User: The target is the DUF488 domain-containing protein from Methanobrevibacter.
Target sequence: MEIFTMVSSRKSAEEFFNNINQNKIELVLDVRLHNHSQLLGFTKGTDLEYFLDNISSCKYVHDERFCQTEEVLENYRKKIINWEEFEKKYLEFIEKRDMVTLFNKKYGNLHNVLILCSGKSPKTCHGRLLAQKLAKPPKKVIYL
Starting binder: GADKEVLKGARLLFRAIFNGEDPKEAIKIFERAKKKVSKKIAKIISKILKILKGDPKSKKGRRELMRLLIELLRAMREEKEKKKKHDHN

This is the structural model for those sequences.
């Protein structure tokens, strides 16, 4: 299984869907707790699901079991906690919720999975942390 | 129906944009479907056809086609939802 990660910002629709097509992505797993934003005009979860269903064979799933909690996310947005604290709390949730086992049980039969998260860069993307835990050496996360 | 033809055209358009496939079949389907759809959807299809018959493989052409494809899919979804409210189907 190849694990890809992409942030919903800084890409045109053409770039976004090109990445999905060229890498034969079978599933977009959306780990954004709040997927209602149309930041680039196409990234609202219900729209993205509709687009993928009608132009590709790629599935879209928003699975809250892989998302950060509302409390931690809000604290980070309000600058009550920094990125290091946010990262530590998400890594704790990955272990406490046994997200790796849950992912392998539900999606382990797939070959190419994209973890979609929010953020301006890989440094502020929690989906990167999950992707790194899901990747099986010698395979590394592919950052799109 | 006409909706199925537009969606088939949309899938072929997606492949023409990203896999370098010949747009001729997408053009044929869109020309046929344009006659069977609302004025709003036909207008979007006409813009798509203009680019497909011009230079669809340029970077600018690909970006414009993808934007129009999103616009097309949204318009179809909106019209389908309005029909469900009136007809229960």
């Amino acid at each position: 299984m190849e694990i890809f990660t992409m942030v919903s910002s800084r890409k045109s629709a053409e770039e976004f869907f090109n990445n999905i097509n060229q890498n034969k992505i079978e599933l977009v797993l959306d780990v954004r707790l709040h997927n209602h934003s149309q930041l680039l005009g196409f990234t609202k979860g219900t729209d993205l699901e509709y687009f993928l269903d009608n132009i590709s064979s790629c599935k879209y799933v928003h699975d809250e079991r892989f998302c950060q909690t509302e409390e931690v996310l809000e604290n980070y947005r309000k600058k009550i906690i920094n990125w290091e604290e946010f990262e530590k709390k998400y890594l704790e949730f990955i272990e406490k919720r046994d997200m790796v086992t849950l992912f392998n049980k539900k999606y382990g039969n797939l070959h190419n999975v994209l973890i979609l998260c929010s953020g301006k860069s890989p440094k502020t993307c929690h989906g990167r942390l999950l992707a790194q835990k899901l990747a099986k050496p010698p395979k590394k996360v592919i950052y799109l | 129906g006409a909706d199925k033809e537009v969606l088939k055209g949309a899938r072929l358009l997606f492949r023409a944009i990203f896999n370098g496939e010949d747009p001729k079949e997408a053009i044929k389907i869109f020309e046929r479907a344009k006659k069977k759809v609302s004025k709003k959807i036909a207008k979007i299809i006409s813009k798509i056809l203009k680019i497909l018959k011009g230079d669809p493989k340029s970077k600018k052409g690909r970006r414009e086609l993808m934007r129009l494809l999103i616009e097309l899919l949204r318009a179809m979804r909106e019209e389908k939802e309005k029909k469900k409210k009136h007809d229960h189907n």
Every structure here, and every shift in binding, is a computed prediction that no measurement has confirmed. Is the Ala10 to Gln variant a stronger binder than the reference?

Model: No, it is predicted to be weaker, so the starting design stays the reference. Position 10 is on the binder's first helix, where Ala only grazes target Ile55. Gln grazes target Asn54 as well, but elsewhere the binder's Arg74 loses its salt bridge with target Asp47. A likely reason is that a longer, polar side chain gains little beside a greasy Ile.

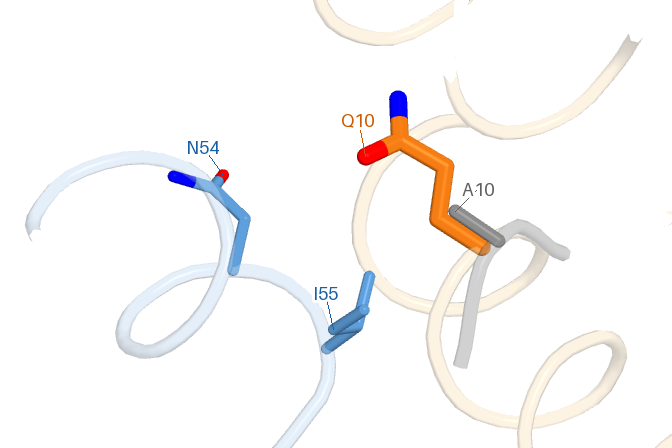
Ala10 to Gln, with the old side chain in gray, the new one in orange, and target Asn54 and Ile55 in blue. Here and below, any dashes link polar atoms that lie close in one sampled model; some don't hold up in repeat predictions, and the text doesn't count them.

User: Does the variant with both Phe14 to Trp and Leu69 to Val hold on to the target more tightly?

Model: Seemingly not; its grip is predicted to loosen by a large margin, and the reference is unchanged. Phe14, on the first helix, packs against target Phe17, Asn21 and Ile55, while Leu69, on the last helix, also rests on Ile55. The model can't place the double variant with confidence, so its new contacts can't be read. Perhaps the larger Trp fits poorly where Phe sat, but the pair can't show which replacement does the harm.

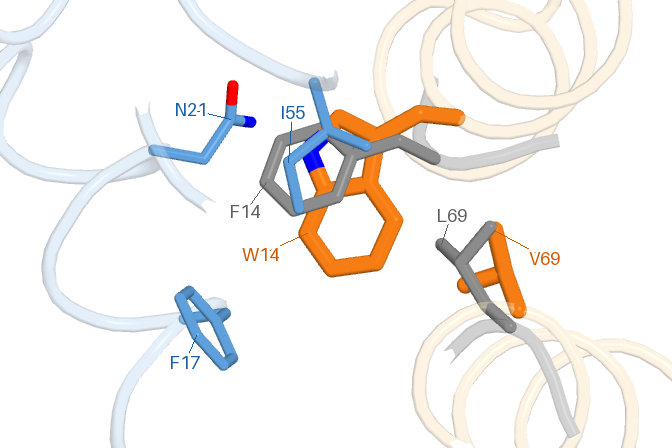
Phe14 to Trp and Leu69 to Val, shown with target Phe17, Asn21 and Ile55.

User: Claim: the Lys60 to Glu variant is a better binder than the reference. Agree or disagree?

Model: Disagree; it's predicted to be about equal, and the reference stays. Position 60 is on the last helix, and neither Lys nor Glu makes a steady contact with the target. Reversing a charge probably matters little when nothing on the target is near enough to feel it strongly.

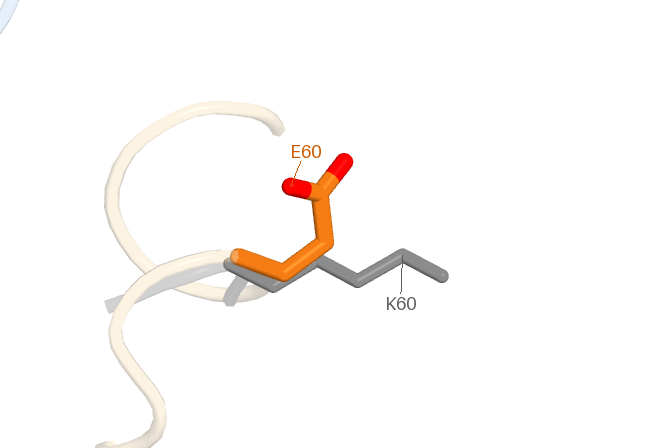
Lys60 to Glu, with no target residue close enough to be drawn.

User: In which direction does Leu13 to Met push binding?

Model: Nowhere; the prediction stays put, and so does the reference. Residue 13 is on the first helix but has no steady contact with the target, before or after. One nonpolar side chain simply takes the place of another, which may be why little changes.

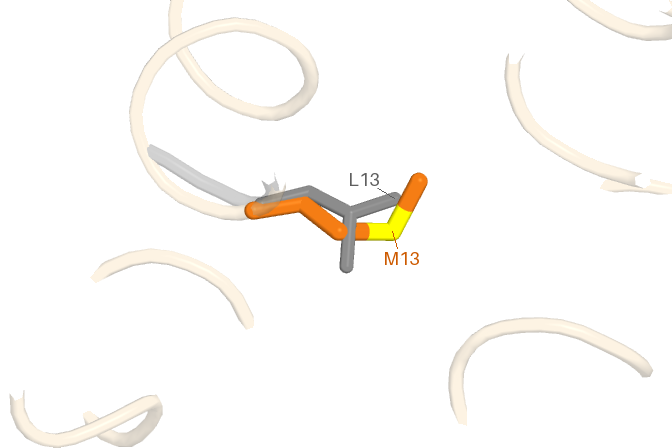
Leu13 to Met, with no target residue close enough to be drawn.

User: Would it be possible for you to tell me how binding shifts, if at all, when Asn19 to Asp is combined with Ile70 to Arg?

Model: It's predicted to shift downward, so this candidate is set aside. On the first helix, Asp19 keeps the hydrogen bond that Asn19 makes to target Asn21. On the last helix, Ile70 packs against target Phe42 and Phe51. Arg70 still does, and adds Ala13 and a hydrogen bond to the backbone of Gly41. Those gains don't rescue the candidate, perhaps because a charged side chain suits this aromatic patch less well than a nonpolar one. The two replacements aren't tested apart.

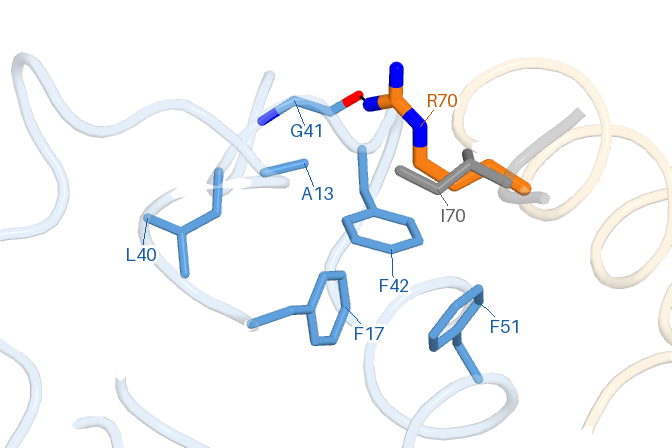
Ile70 to Arg, shown with target Ala13, Phe17, Leu40, Gly41, Phe42 and Phe51.

User: Is the Leu73 to Met variant a stronger binder than the reference?

Model: No, the two are predicted to be equivalent, and the reference stays. Leu73, on the last helix, packs on target Tyr50 and Phe51, and its backbone hydrogen-bonds to Tyr50. Met loses that bond but keeps both packing partners and reaches Ile55 too. Both side chains are nonpolar, which probably explains why the exchange is tolerated.

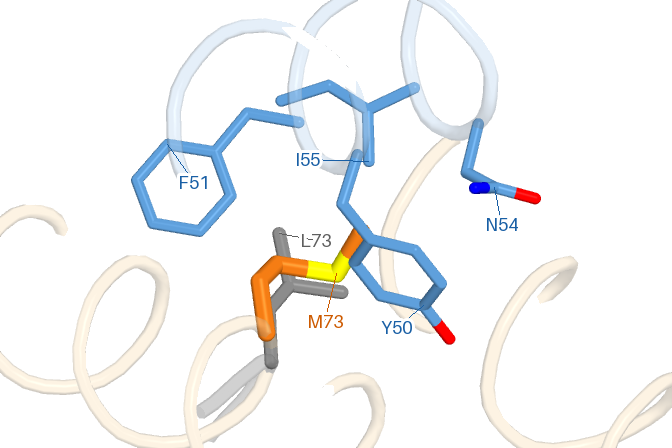
Leu73 to Met, shown with target Tyr50, Phe51, Asn54 and Ile55.

User: Does the Met76 to Val variant hold on to the target more tightly?

Model: Seemingly yes; it's predicted to bind better, and it becomes the reference. Position 76 is near the end of the last helix, at the rim of the contact area. Met and Val alike only brush target Tyr50, so the contacts don't explain the gain.

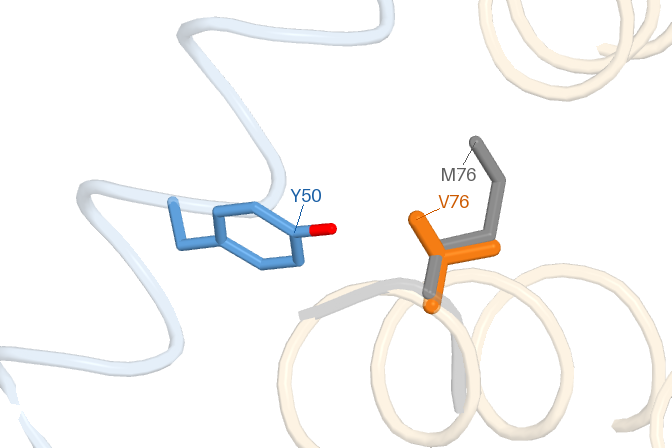
Met76 to Val, shown with target Tyr50.

User: Claim: the variant carrying Phe18 to Ile and Arg63 to Glu is a better binder than the reference. Agree or disagree?

Model: Disagree; it's predicted to bind far worse, and the Val76 design remains the reference. On the first helix, Phe18 packs on target Glu14, Phe17, Asn18 and Asn21. Ile18 keeps only the two Asn contacts, along with the backbone hydrogen bond to Gln22. On the last helix, Arg63 packs on Glu14, whereas Glu63 merely skims Ser12 and Glu14. Placing one acid near another probably hurts, though the loss of the aromatic ring may hurt too, and the pair can't separate them.

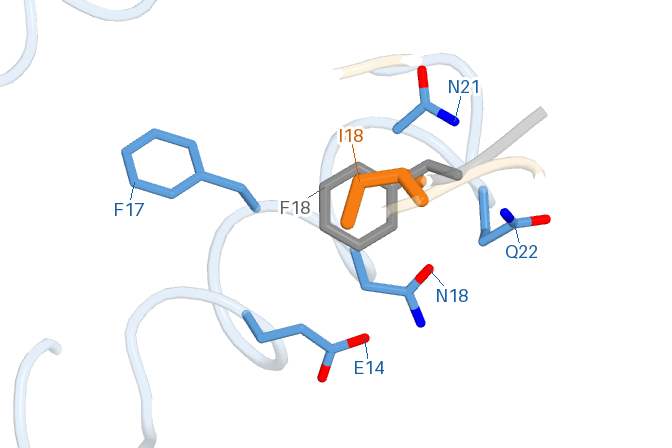
Phe18 to Ile, shown with target Glu14, Phe17, Asn18, Asn21 and Gln22.

User: In which direction do Arg11 to Lys and Ile70 to Leu, made together, push binding?

Model: Upward, by prediction, and this candidate becomes the reference. Arg11, on the first helix, packs on target Ile55 and hydrogen-bonds to the backbone of Asp53 and Asn54. Lys11 keeps only the Ile55 packing. On the last helix, Leu70 holds Ile70's contacts with Phe42 and Phe51 and adds Phe17. That extra nonpolar contact may help, but neither replacement can claim the gain alone.

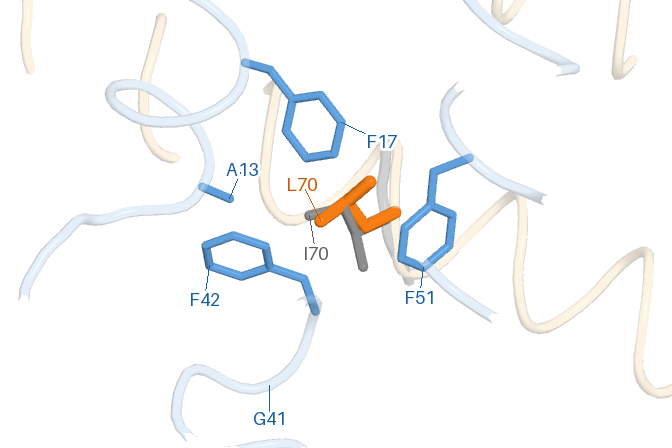
Ile70 to Leu, shown with target Ala13, Phe17, Gly41, Phe42 and Phe51.

User: Would it be possible for you to tell me how binding shifts, if at all, with Lys60 to Glu on this newer reference?

Model: It isn't predicted to shift, so the reference stays. As in the earlier background, neither Lys60 nor Glu60 has a steady contact with the target. The likely reading is the same: this site is too far from the interface for its charge to count for much.

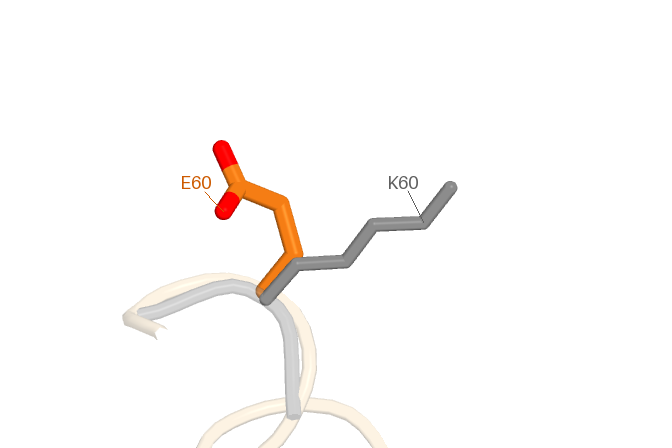
Lys60 to Glu on the newer reference, with no target residue close enough to be drawn.

User: Is the variant with Leu70 to Ile and Arg74 to Gln a stronger binder than the reference?

Model: No, it's predicted to be weaker, and the reference is kept. Both positions are on the last helix. Ile70 still packs on target Phe42 and Phe51 but loses Phe17. Arg74 has a salt bridge with Asp47, a hydrogen bond to the backbone of Gly41 and packing on Phe51; Gln74 retains only the packing. Uncharged Gln can't form a salt bridge, a plausible part of the loss, but the two replacements' shares remain unknown.

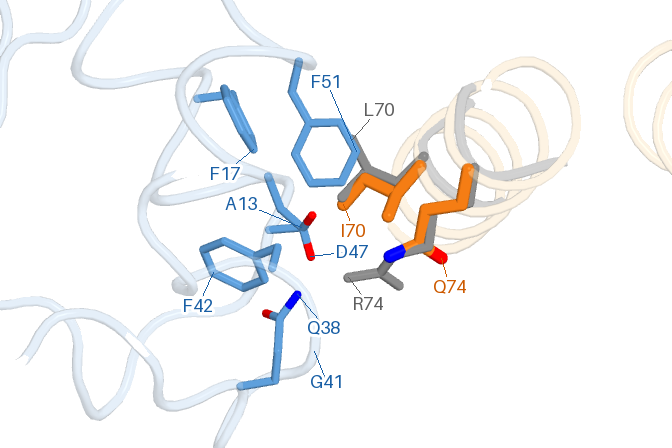
Leu70 to Ile and Arg74 to Gln, shown with target Ala13, Phe17, Gln38, Gly41, Phe42, Asp47 and Phe51.

User: Does the variant with Lys11 to Tyr and Leu70 to Arg hold on to the target more tightly?

Model: Seemingly not; its grip is predicted to loosen greatly, and the reference stands. Lys11 packs on target Ile55, and Leu70 on Phe17, Phe42 and Phe51. With both replaced, the model finds no placement it can trust, so there are no new contacts to interpret. A charged Arg among those Phe side chains is a reasonable suspect, but Tyr11 can't be cleared.

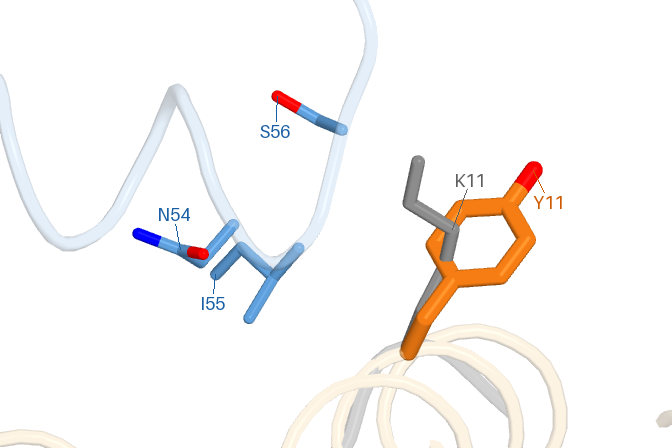
Lys11 to Tyr, laid onto the earlier design's pose, with target Asn54, Ile55 and Ser56.

User: Claim: the variant joining Phe18 to His with Arg67 to Asp is a better binder than the reference. Agree or disagree?

Model: Agree, it's predicted to bind better, and it becomes the reference. His18 keeps Phe18's packing on target Glu14, Phe17, Asn18 and Asn21 and the backbone hydrogen bond to Gln22, then adds a hydrogen bond to Asn18. On the last helix, Arg67 has no steady contact, and Asp67 just grazes Ala13. His is both aromatic and polar, which may suit this mixed surface, but the gain belongs to the pair.

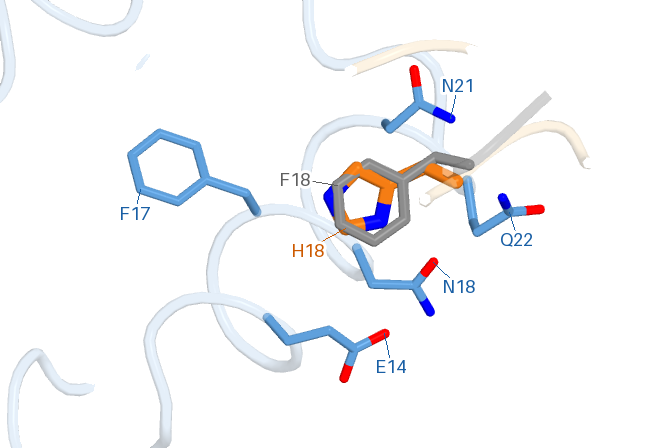
Phe18 to His, shown with target Glu14, Phe17, Asn18, Asn21 and Gln22.

User: In which direction does Ile17 to Met push binding?

Model: Nowhere, by prediction; the reference is unchanged. Ile17, on the first helix, barely meets target Glu14, and Met17 has no steady contact at all. With so little contact to lose, exchanging one nonpolar side chain for another probably costs little.

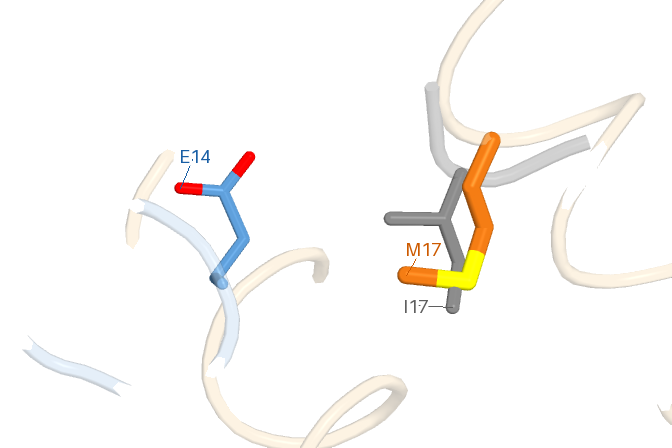
Ile17 to Met, shown with target Glu14.

User: Would it be possible for you to tell me how binding shifts, if at all, with Leu69 to Ile?

Model: No shift is predicted, and the reference stays. On the last helix, Leu69 packs on target Ile55, while Ile69 touches it only lightly. The side chain is still nonpolar, which may be enough at this spot.

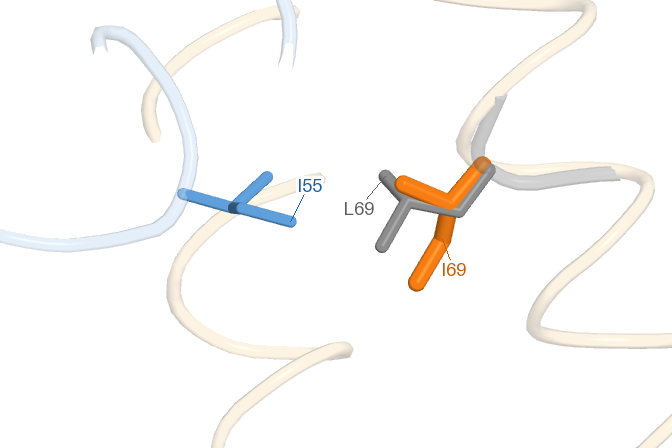
Leu69 to Ile, shown with target Ile55.

User: Is the variant with Leu73 to Ile and Arg77 to Gln a stronger binder than the reference?

Model: No, it's predicted to be far weaker, so the reference stays. Ile73 still packs on target Tyr50 and Phe51 but loses the backbone hydrogen bond to Tyr50. Further along the last helix, Arg77 has a salt bridge with Asp47, a backbone hydrogen bond to Tyr50 and packing on Tyr50; Gln77 keeps only the packing. Losing the charge pair with Asp47 probably matters, but the result can't be pinned on either replacement.

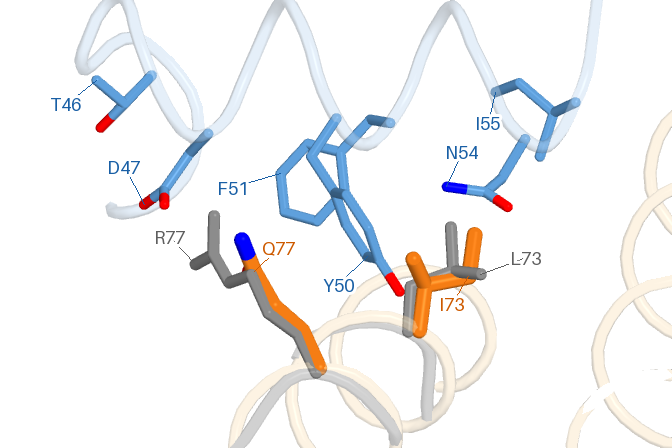
Leu73 to Ile and Arg77 to Gln, shown with target Thr46, Asp47, Tyr50, Phe51, Asn54 and Ile55.

User: Does the variant with Arg63 to Lys and Leu73 to His hold on to the target more tightly?

Model: Seemingly not; a much looser grip is predicted, and the reference is kept. Arg63 has a salt bridge with target Glu15, while Lys63 only skims Ser12 and Glu14. His73 packs on Tyr50 and Phe51 and also on Asn54 and Ile55, but the backbone hydrogen bond to Tyr50 is gone. More neighbors don't bring better predicted binding here. Polar His may suit this spot less well than Leu, though Lys63 could share the blame.

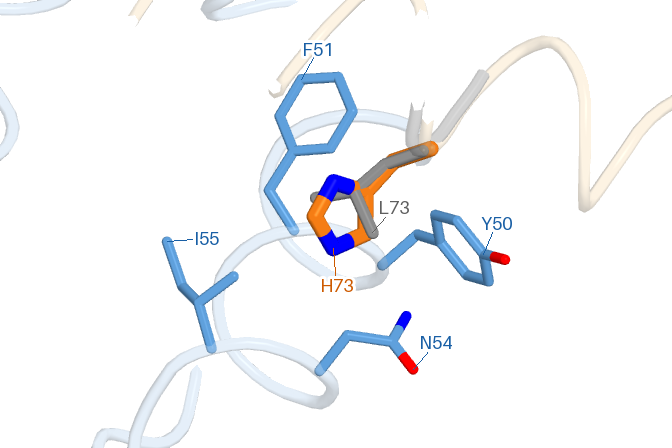
Leu73 to His, shown with target Tyr50, Phe51, Asn54 and Ile55.

User: Claim: the Leu73 to Lys variant is a better binder than the reference. Agree or disagree?

Model: Disagree; it's predicted to bind far worse, and the reference stands. Lys73 keeps the packing on target Tyr50 and Phe51 and the backbone hydrogen bond to Tyr50. It even adds packing on Asn54, a side-chain hydrogen bond to Tyr50's backbone and a salt bridge with Asp53. The contact list therefore doesn't explain the drop. One possible cost is settling a charged side chain where a nonpolar one sat.

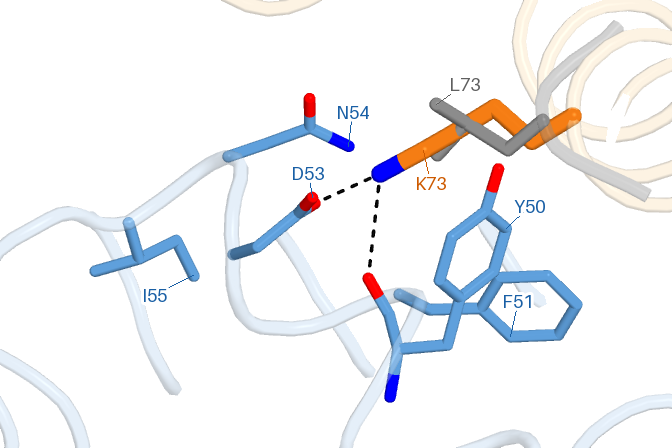
Leu73 to Lys, shown with target Tyr50, Phe51, Asp53, Asn54 and Ile55.

User: Which design is best overall, and how does it compare with the start?

Model: The best is the reference that carries Lys11, His18, Asp67, Leu70 and Val76. It's predicted to bind far more strongly than the starting design.
Final binder: GADKEVLKGAKLLFRAIHNGEDPKEAIKIFERAKKKVSKKIAKIISKILKILKGDPKSKKGRRELMDLLLELLRAVREEKEKKKKHDHN

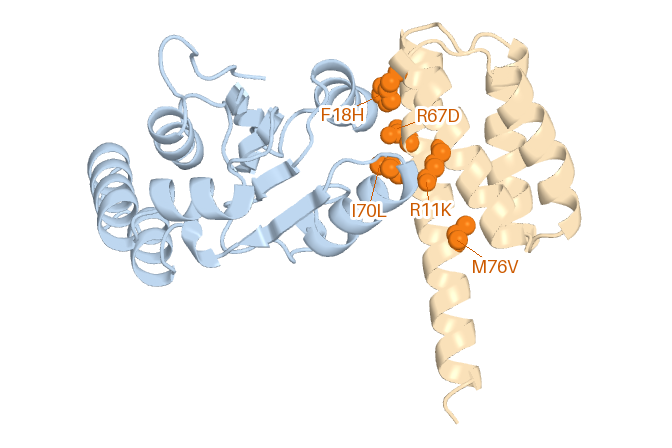
The whole final complex, with the target in pale blue, the binder in pale orange, and the side chains that differ from the start as orange spheres.

User: So what does this target want from a binder?

Model: The predictions favor two helices, the first and the last, that pair nonpolar packing with well-placed positive charge.

On the last helix, position 73 needs a nonpolar side chain against target Tyr50 and Phe51. Leu and Met come out level, Lys alone is far worse, and Ile and His appear only in pairs that fail. Position 70 faces Phe17, Phe42 and Phe51 and seems to favor Leu, with Arg best avoided, though every test there was paired. Position 69 accepts Leu or Ile beside Ile55.

Arg74 and Arg77 both reach Asp47, and Arg63 pairs with Glu15. Keeping those charges looks wise, since the candidates that lose them do worse, but always with a second replacement present.

On the first helix, Phe14 is worth keeping over Phe17, Asn21 and Ile55, though Trp was tried only in a pair. Position 18 seems to want an aromatic ring, and His, which can also hydrogen-bond to Asn18, appears in a better pair. Lys11 is acceptable beside Ile55, and small Ala10 is preferred to Gln.

Positions 13, 17 and 60 tolerate the replacements tried, so they offer little leverage. Val76 helps for reasons the contacts don't reveal. Above all, extra contacts alone are a poor guide: Lys73 gains several and is still predicted to bind far worse.